# Tuning a nanobody against a CesT family chaperone

The target is a CesT family type III secretion system chaperone from a Gammaproteobacteria bacterium.

Target sequence: MRVLNFKSILSKFGQDIGIGPVSLDDRESCYLRFNQHTLVIEHIKNQELLYIYTAISEPKDVKREDYLEHLLTANHFGQGTGNAAFSFNPNTQETFLSTKISDKALEYDSFVLALEQFLFSIDKAYEFLAELHKEKTAPLHPDMHLKNPFA

Starting nanobody, numbered sequentially along the chain: QVQLQESGGGSVQAGGSLTLSCAASGYNDNTYAIGWFRQAPGKENEGVAAIRISDGSTTYADSVKGRFTISRDNAKDTVYLRMNSLKPEDTAIYYCASIIRLKRSGYNLEYWGQGTQVTVSS

All structures and effects on binding described here are computed predictions, untested by experiment.

## Round 1: I100L

Q: Ile100, in the binder's CDR3 loop, rests against target Ile17. What does I100L do?

A: It is expected to help, and this design becomes the incumbent, the best so far and the base for the next substitution. Leu100 still meets Ile17, while binder Asn28 and Asn30 gain hydrogen bonds to that residue's backbone. Binder Val2 loses target Ile19, and binder Leu109 loses target Phe13. Moving the side chain's branch point may let the neighboring CDR1 loop settle closer.

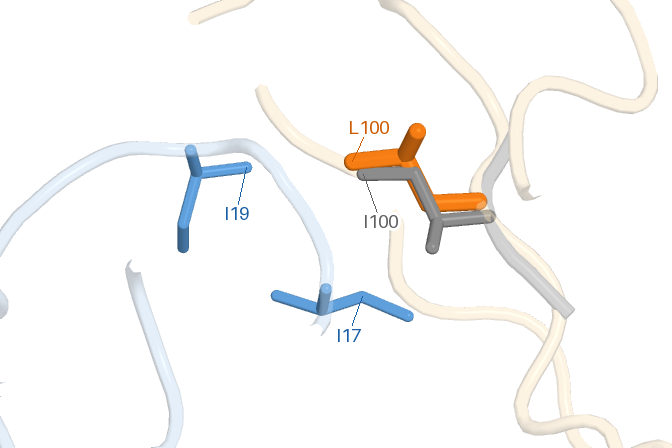
I100L beside target Ile17 and Ile19, with the old side chain gray, the new one orange and target residues blue. The close-ups each come from a single predicted structure, whose polar contacts are dashed; only those that persist from model to model count as bonds in the text.

## Round 2: L100R

Q: With binder Leu100 now against target Ile17, what comes of L100R?

A: This substitution is expected to hurt badly. The binder no longer has a reliably predicted position on the target, plausibly because a long, charged arginine is a poor partner for nonpolar Ile17.

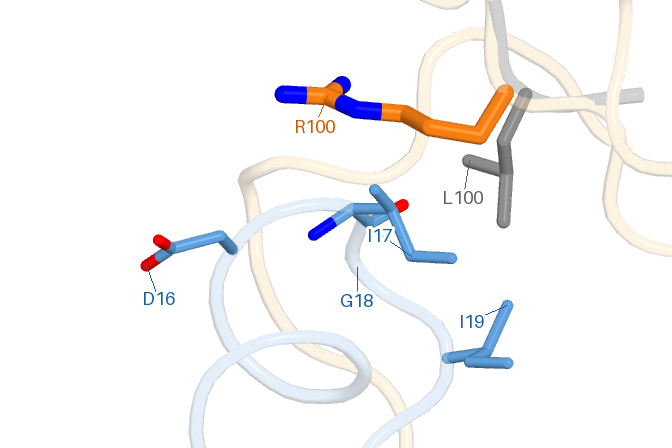
L100R with target Asp16, Ile17, Gly18 and Ile19.

## Round 3: L100Y

Q: L100Y swaps the same leucine, beside target Ile17, for an aromatic residue. How does it fare?

A: Tyrosine is expected to hurt a great deal, so Leu100 stays. The ring still touches Ile17, but the binder shifts, and its Asn28 and Asn30 lose their hydrogen bonds to the Ile17 backbone. Asn28 bonds to the backbone of target Gln15 instead. The site probably has too little room for a ring.

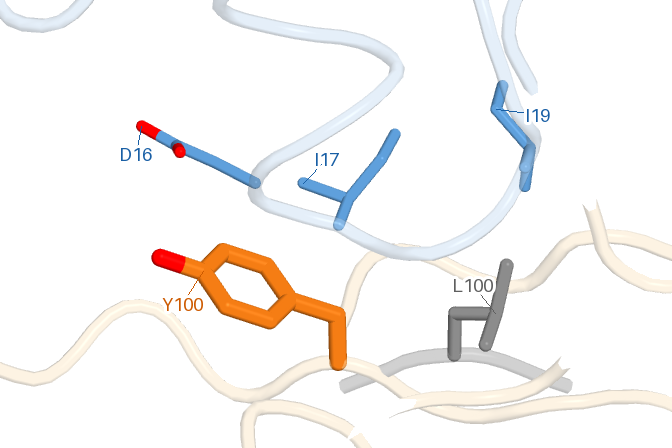
L100Y with target Asp16, Ile17 and Ile19.

## Round 4: L109I

Q: Binder Leu109, in CDR3, sits among target Ile17, Ile19, Leu32 and Phe34. What happens with L109I?

A: It is expected to hurt severely, and no dependable model of the complex emerges. Isoleucine is just as hydrophobic but branches next to the backbone, which suggests that this patch selects for shape.

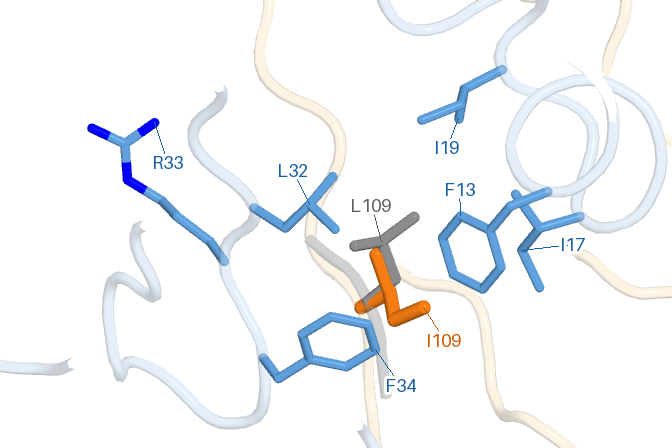
L109I overlaid on the incumbent's pose, with target Phe13, Ile17, Ile19, Leu32, Arg33 and Phe34.

## Round 5: Y111D

Q: At the end of CDR3, binder Tyr111 leans on target Ile19. What is the effect of Y111D?

A: Aspartate is expected to hurt greatly, leaving the binder's placement uncertain. The likely cost is trading a broad ring that covers Ile19 for a short, charged group that prefers water.

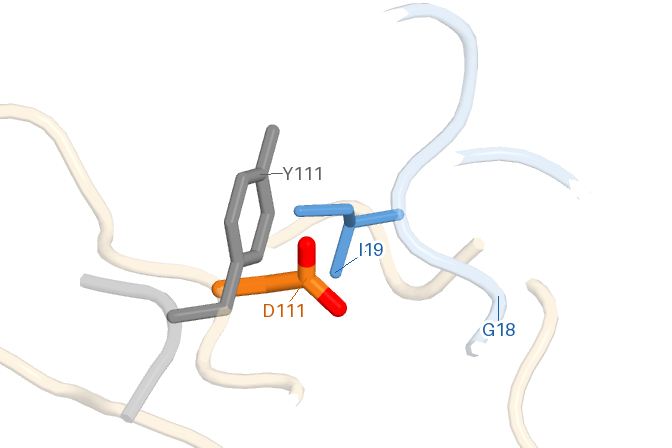
Y111D overlaid on the incumbent's pose, with target Gly18 and Ile19.

## Round 6: L102T

Q: Binder Leu102, in CDR3, touches target Phe13, Phe34 and Glu116. Where does L102T lead?

A: The change is expected to hurt badly, and the prediction settles on no clear binding arrangement. Shorter and more polar, threonine probably cannot fill the space beside the phenylalanines.

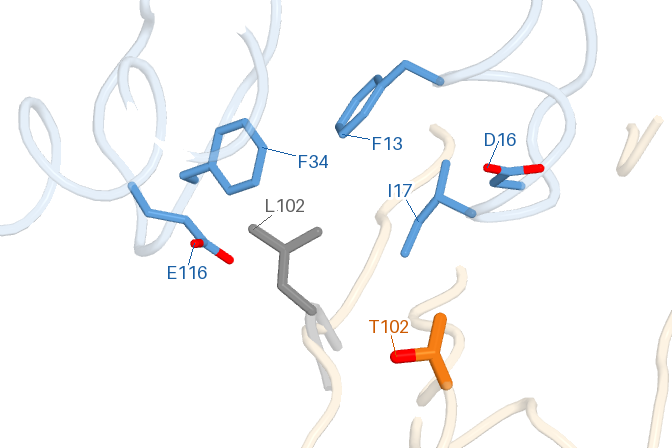
L102T overlaid on the incumbent's pose, with target Phe13, Asp16, Ile17, Phe34 and Glu116.

## Round 7: S105L

Q: Binder Ser105, in CDR3, lies against target Glu116 and hydrogen bonds to it. What does S105L bring?

A: Leucine is expected to help, and it joins Leu100 in the new incumbent. The hydrogen bond goes, but Leu105 nestles among target Phe13, Phe34, Leu115, Glu116 and Leu119. Filling this mostly hydrophobic pocket likely outweighs the lost bond.

Elsewhere, binder Ala50 reaches target Pro149, and binder Arg101 reaches target Leu146. Binder Leu102 takes over from Leu100 against target Ile17, while binder Asn30 loses its bond to the target's Asp16 backbone.

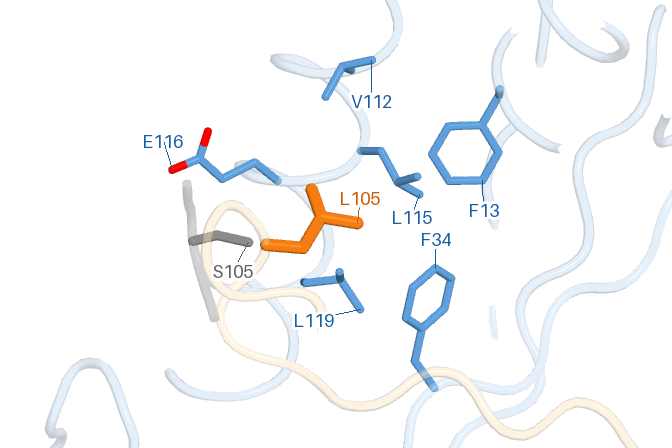
S105L with target Phe13, Phe34, Val112, Leu115, Glu116 and Leu119.

## Round 8: L109I

Q: In the new incumbent, binder Leu109 contacts target Ile19, Leu32 and Phe34. How does L109I behave in this setting?

A: Once again it is expected to hurt severely, with no trustworthy placement of the binder. The same result in both backgrounds strengthens the inference that leucine's shape matters here.

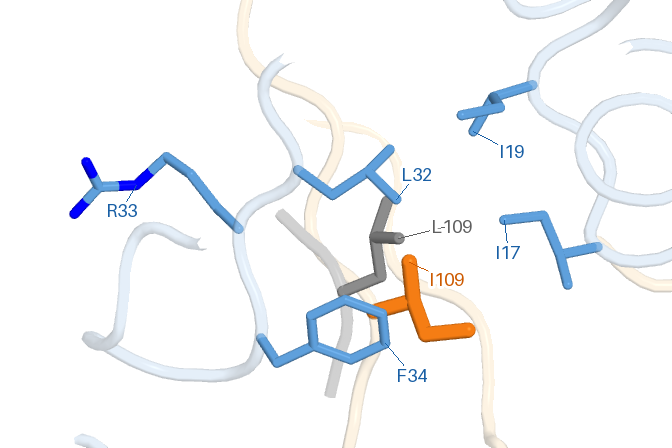
L109I with target Ile17, Ile19, Leu32, Arg33 and Phe34.

## Round 9: N108F

Q: Binder Asn108, in CDR3, hydrogen bonds through its backbone to target Asn35. It also bonds to the backbone of target His145 and touches Leu146. What follows from N108F?

A: Phenylalanine is expected to hurt a great deal. The Asn35 bonds survive and the ring meets target His145, Leu146 and Pro149, but the bond to His145 disappears. Binder Tyr107 also loses target Phe34 and His37. Added nonpolar contact apparently cannot repay a lost polar link and a disturbed neighbor.

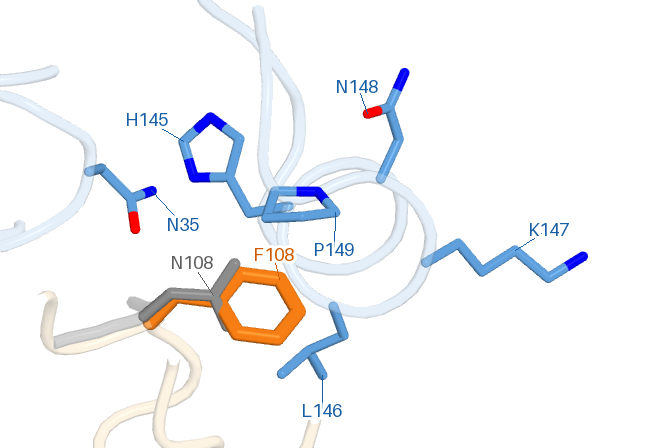
N108F with target Asn35 and His145 through Pro149.

## Round 10: T59Y

Q: In CDR2, binder Thr59 rests on target Pro149 and Phe150. What does T59Y change?

A: It is expected to hurt markedly. Tyr59 keeps the same partners, but binder Ala50 loses target Pro149, and binder Tyr107 loses target Asn35 and His37. The larger ring may nudge the target's C-terminal tail out of place.

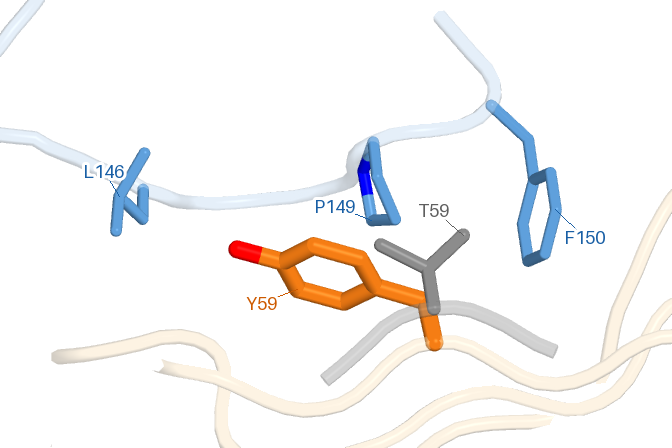
T59Y with target Leu146, Pro149 and Phe150.

## Round 11: N30V

Q: Binder Asn30, in CDR1, hydrogen bonds to the backbone of target Ile17. How does N30V turn out?

A: Valine is expected to hurt badly, and the complex can no longer be modeled with confidence. Its side chain cannot form hydrogen bonds, so CDR1 probably loses an anchor.

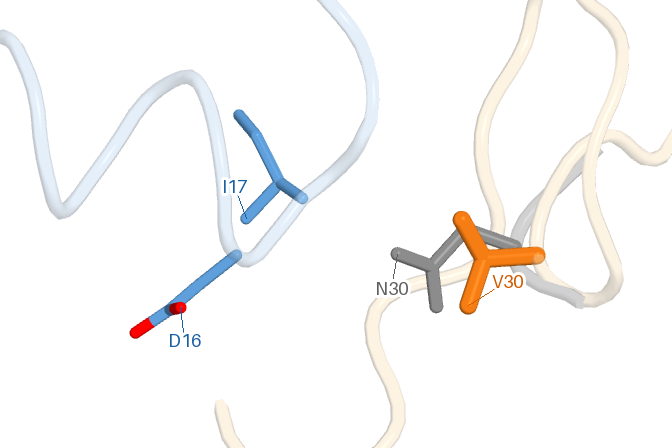
N30V with target Asp16 and Ile17.

## Round 12: L102F

Q: Binder Leu102 now lies against target Ile17. What about L102F?

A: This one is expected to hurt. Phe102 touches target Phe13 and Asp16 as well as Ile17, and binder Asn30 regains its bond to Asp16. However, binder Leu105 loses target Leu119, and binder Ala50 and Arg101 lose contacts with the tail. The extra bulk may improve the local fit at its neighbors' expense.

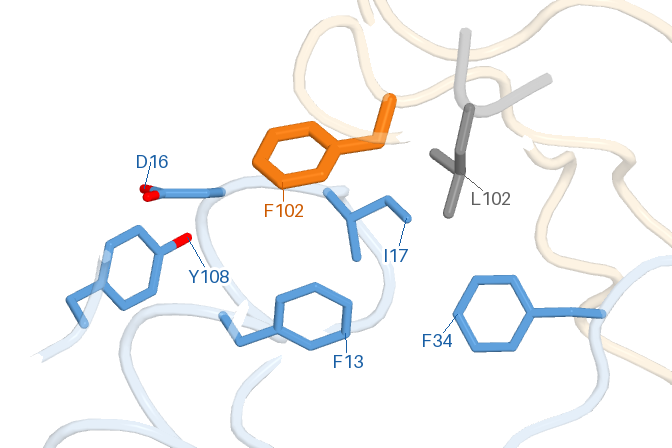
L102F with target Phe13, Asp16, Ile17, Phe34 and Tyr108.

## Round 13: N28E

Q: Binder Asn28, in CDR1, forms a hydrogen bond with the target's Ile17 backbone. What results from N28E?

A: Glutamate is expected to hurt greatly, and no convincing bound arrangement is found. Unlike asparagine, it cannot donate a hydrogen bond to a backbone carbonyl, which may explain the result, along with its added length and charge.

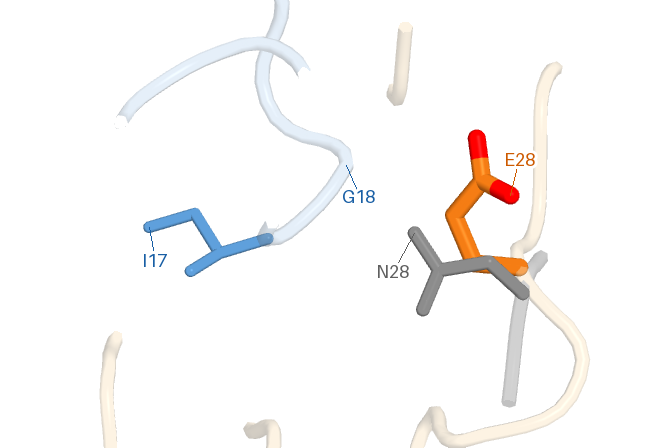
N28E overlaid on the incumbent's pose, with target Ile17 and Gly18.

## Round 14: L102I

Q: L102I replaces binder Leu102, against target Ile17, with its isomer. How does that compare?

A: It is expected to hurt. Ile102 keeps the Ile17 contact, and binder Arg104 gains a salt bridge to target Asp109, but binder Leu105 loses target Leu119 and binder Tyr107 loses target Phe34. Of the residues tried at 102, leucine seems to seat the loop best.

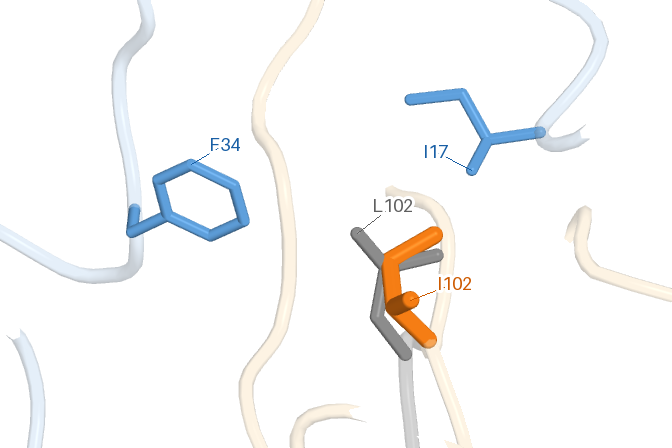
L102I with target Ile17 and Phe34.

## Round 15: I99V

Q: Early in CDR3, binder Ile99 touches target Pro149. What does I99V do?

A: Removing this one carbon is expected to hurt a great deal. Val99 makes no lasting contact with the target, and binder Arg101, Leu105 and Tyr107 lose target Leu146, Leu119 and Phe34, respectively. Isoleucine's reach may both hold the tail and brace CDR3.

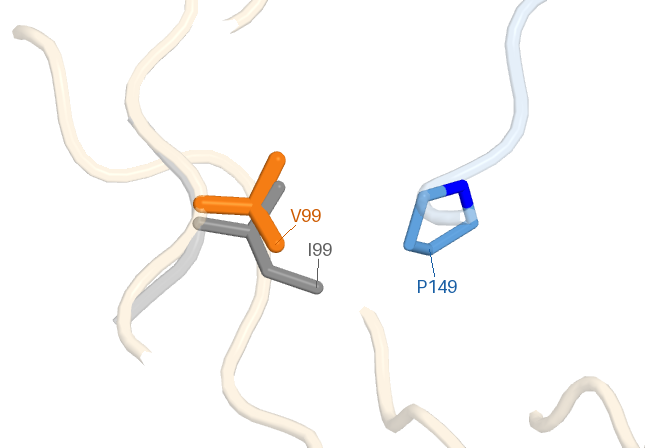
I99V with target Pro149.

## Round 16: L105F

Q: Binder Leu105 is surrounded by target Phe13, Phe34, Leu115, Glu116 and Leu119. What happens with L105F?

A: It is expected to make little difference, so the incumbent keeps Leu105. Phe105 occupies the same pocket, exchanging target Phe34 for Val112, and binder Arg104 gains a salt bridge to target Glu116. The pocket appears to accept either large hydrophobic side chain.

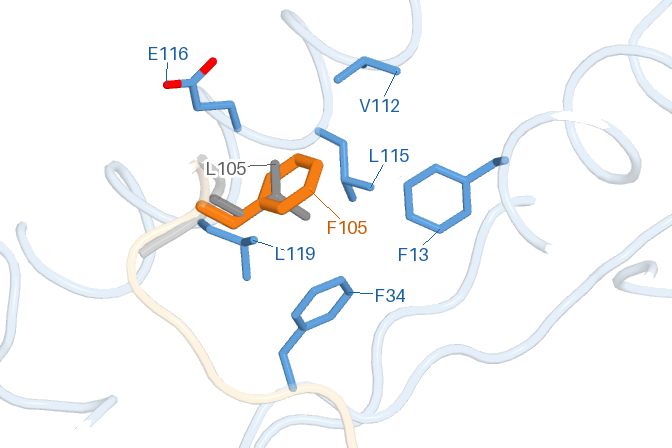
L105F with target Phe13, Phe34, Val112, Leu115, Glu116 and Leu119.

## Round 17: A50M

Q: Binder Ala50, in CDR2, sits against target Pro149 and Phe150. What is the effect of A50M?

A: Methionine is expected to hurt severely. It holds no consistent contact with the target, and binder Leu105 and Tyr107 lose some of theirs. The tail probably needs the room that alanine leaves.

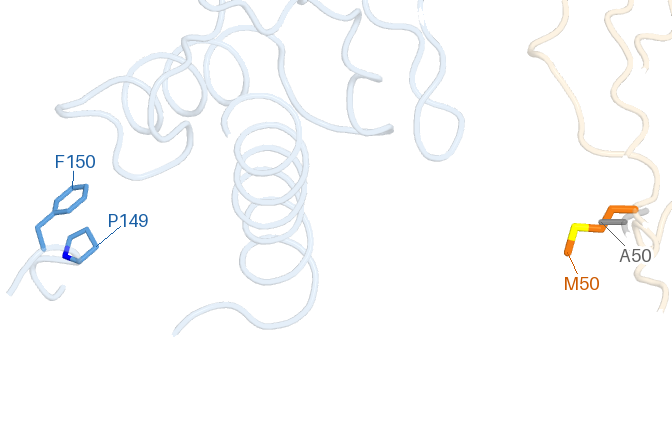
A50M with target Pro149 and Phe150.

## Round 18: Y32H

Q: Binder Tyr32, in CDR1, just grazes target Leu146 and Lys147. How does Y32H fare?

A: It is expected to hurt badly. His32 has no stable target partner, binder Arg101 loses target Leu146, and binder Tyr107 loses target Phe34 and Asn35. Tyrosine's faint contacts do not explain so large an effect, though it may support CDR3.

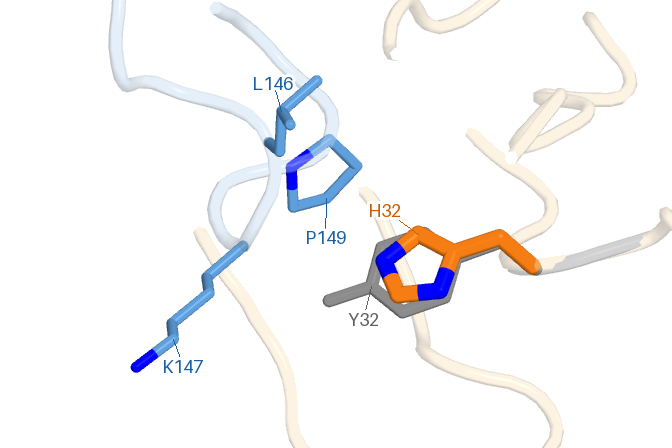
Y32H with target Leu146, Lys147 and Pro149.

## The final design

The best design carries I100L and S105L, which together are expected to help greatly relative to the start, and its interface is modeled with confidence.

Final sequence: QVQLQESGGGSVQAGGSLTLSCAASGYNDNTYAIGWFRQAPGKENEGVAAIRISDGSTTYADSVKGRFTISRDNAKDTVYLRMNSLKPEDTAIYYCASILRLKRLGYNLEYWGQGTQVTVSS

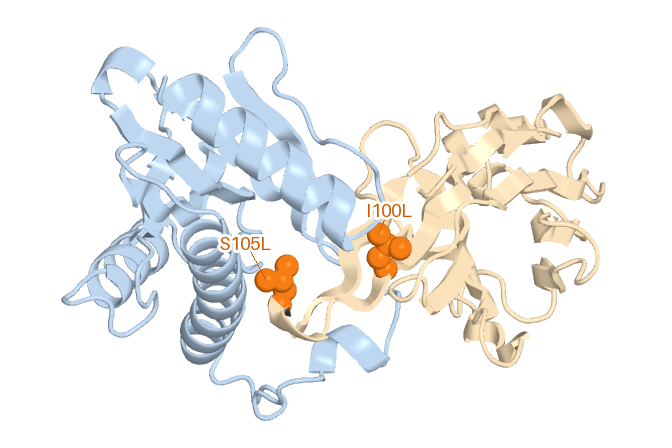
The whole final complex, with the target pale blue, the binder pale orange and the substituted Leu100 and Leu105 side chains as orange spheres.

## What this target wants

The predictions favor a CDR3 that brings well-fitted hydrophobic side chains to the target surface around Phe13, Ile17, Ile19, Phe34 and Leu119. On the binder, that means leucine or phenylalanine at 105, leucine at 100, 102 and 109, and tyrosine at 111.

They also favor keeping the polar links, with binder Asn28 and Asn30 bonded to the target's Ile17 backbone, and binder Asn108 to target Asn35 and His145. Binder Tyr107 and Glu110 bond to target Asp123 and Arg33, respectively, although no round tests alternatives to them. Near the target's tail, the preferred binder residues are a small Ala50, a compact Thr59, Ile99 and Tyr32.

The predictions argue against charges facing the nonpolar patch, extra bulk at binder positions 50, 59, 100, 102 and 108, and shorter side chains at 99 and 102. Even leucine and isoleucine should not be treated as interchangeable on this surface.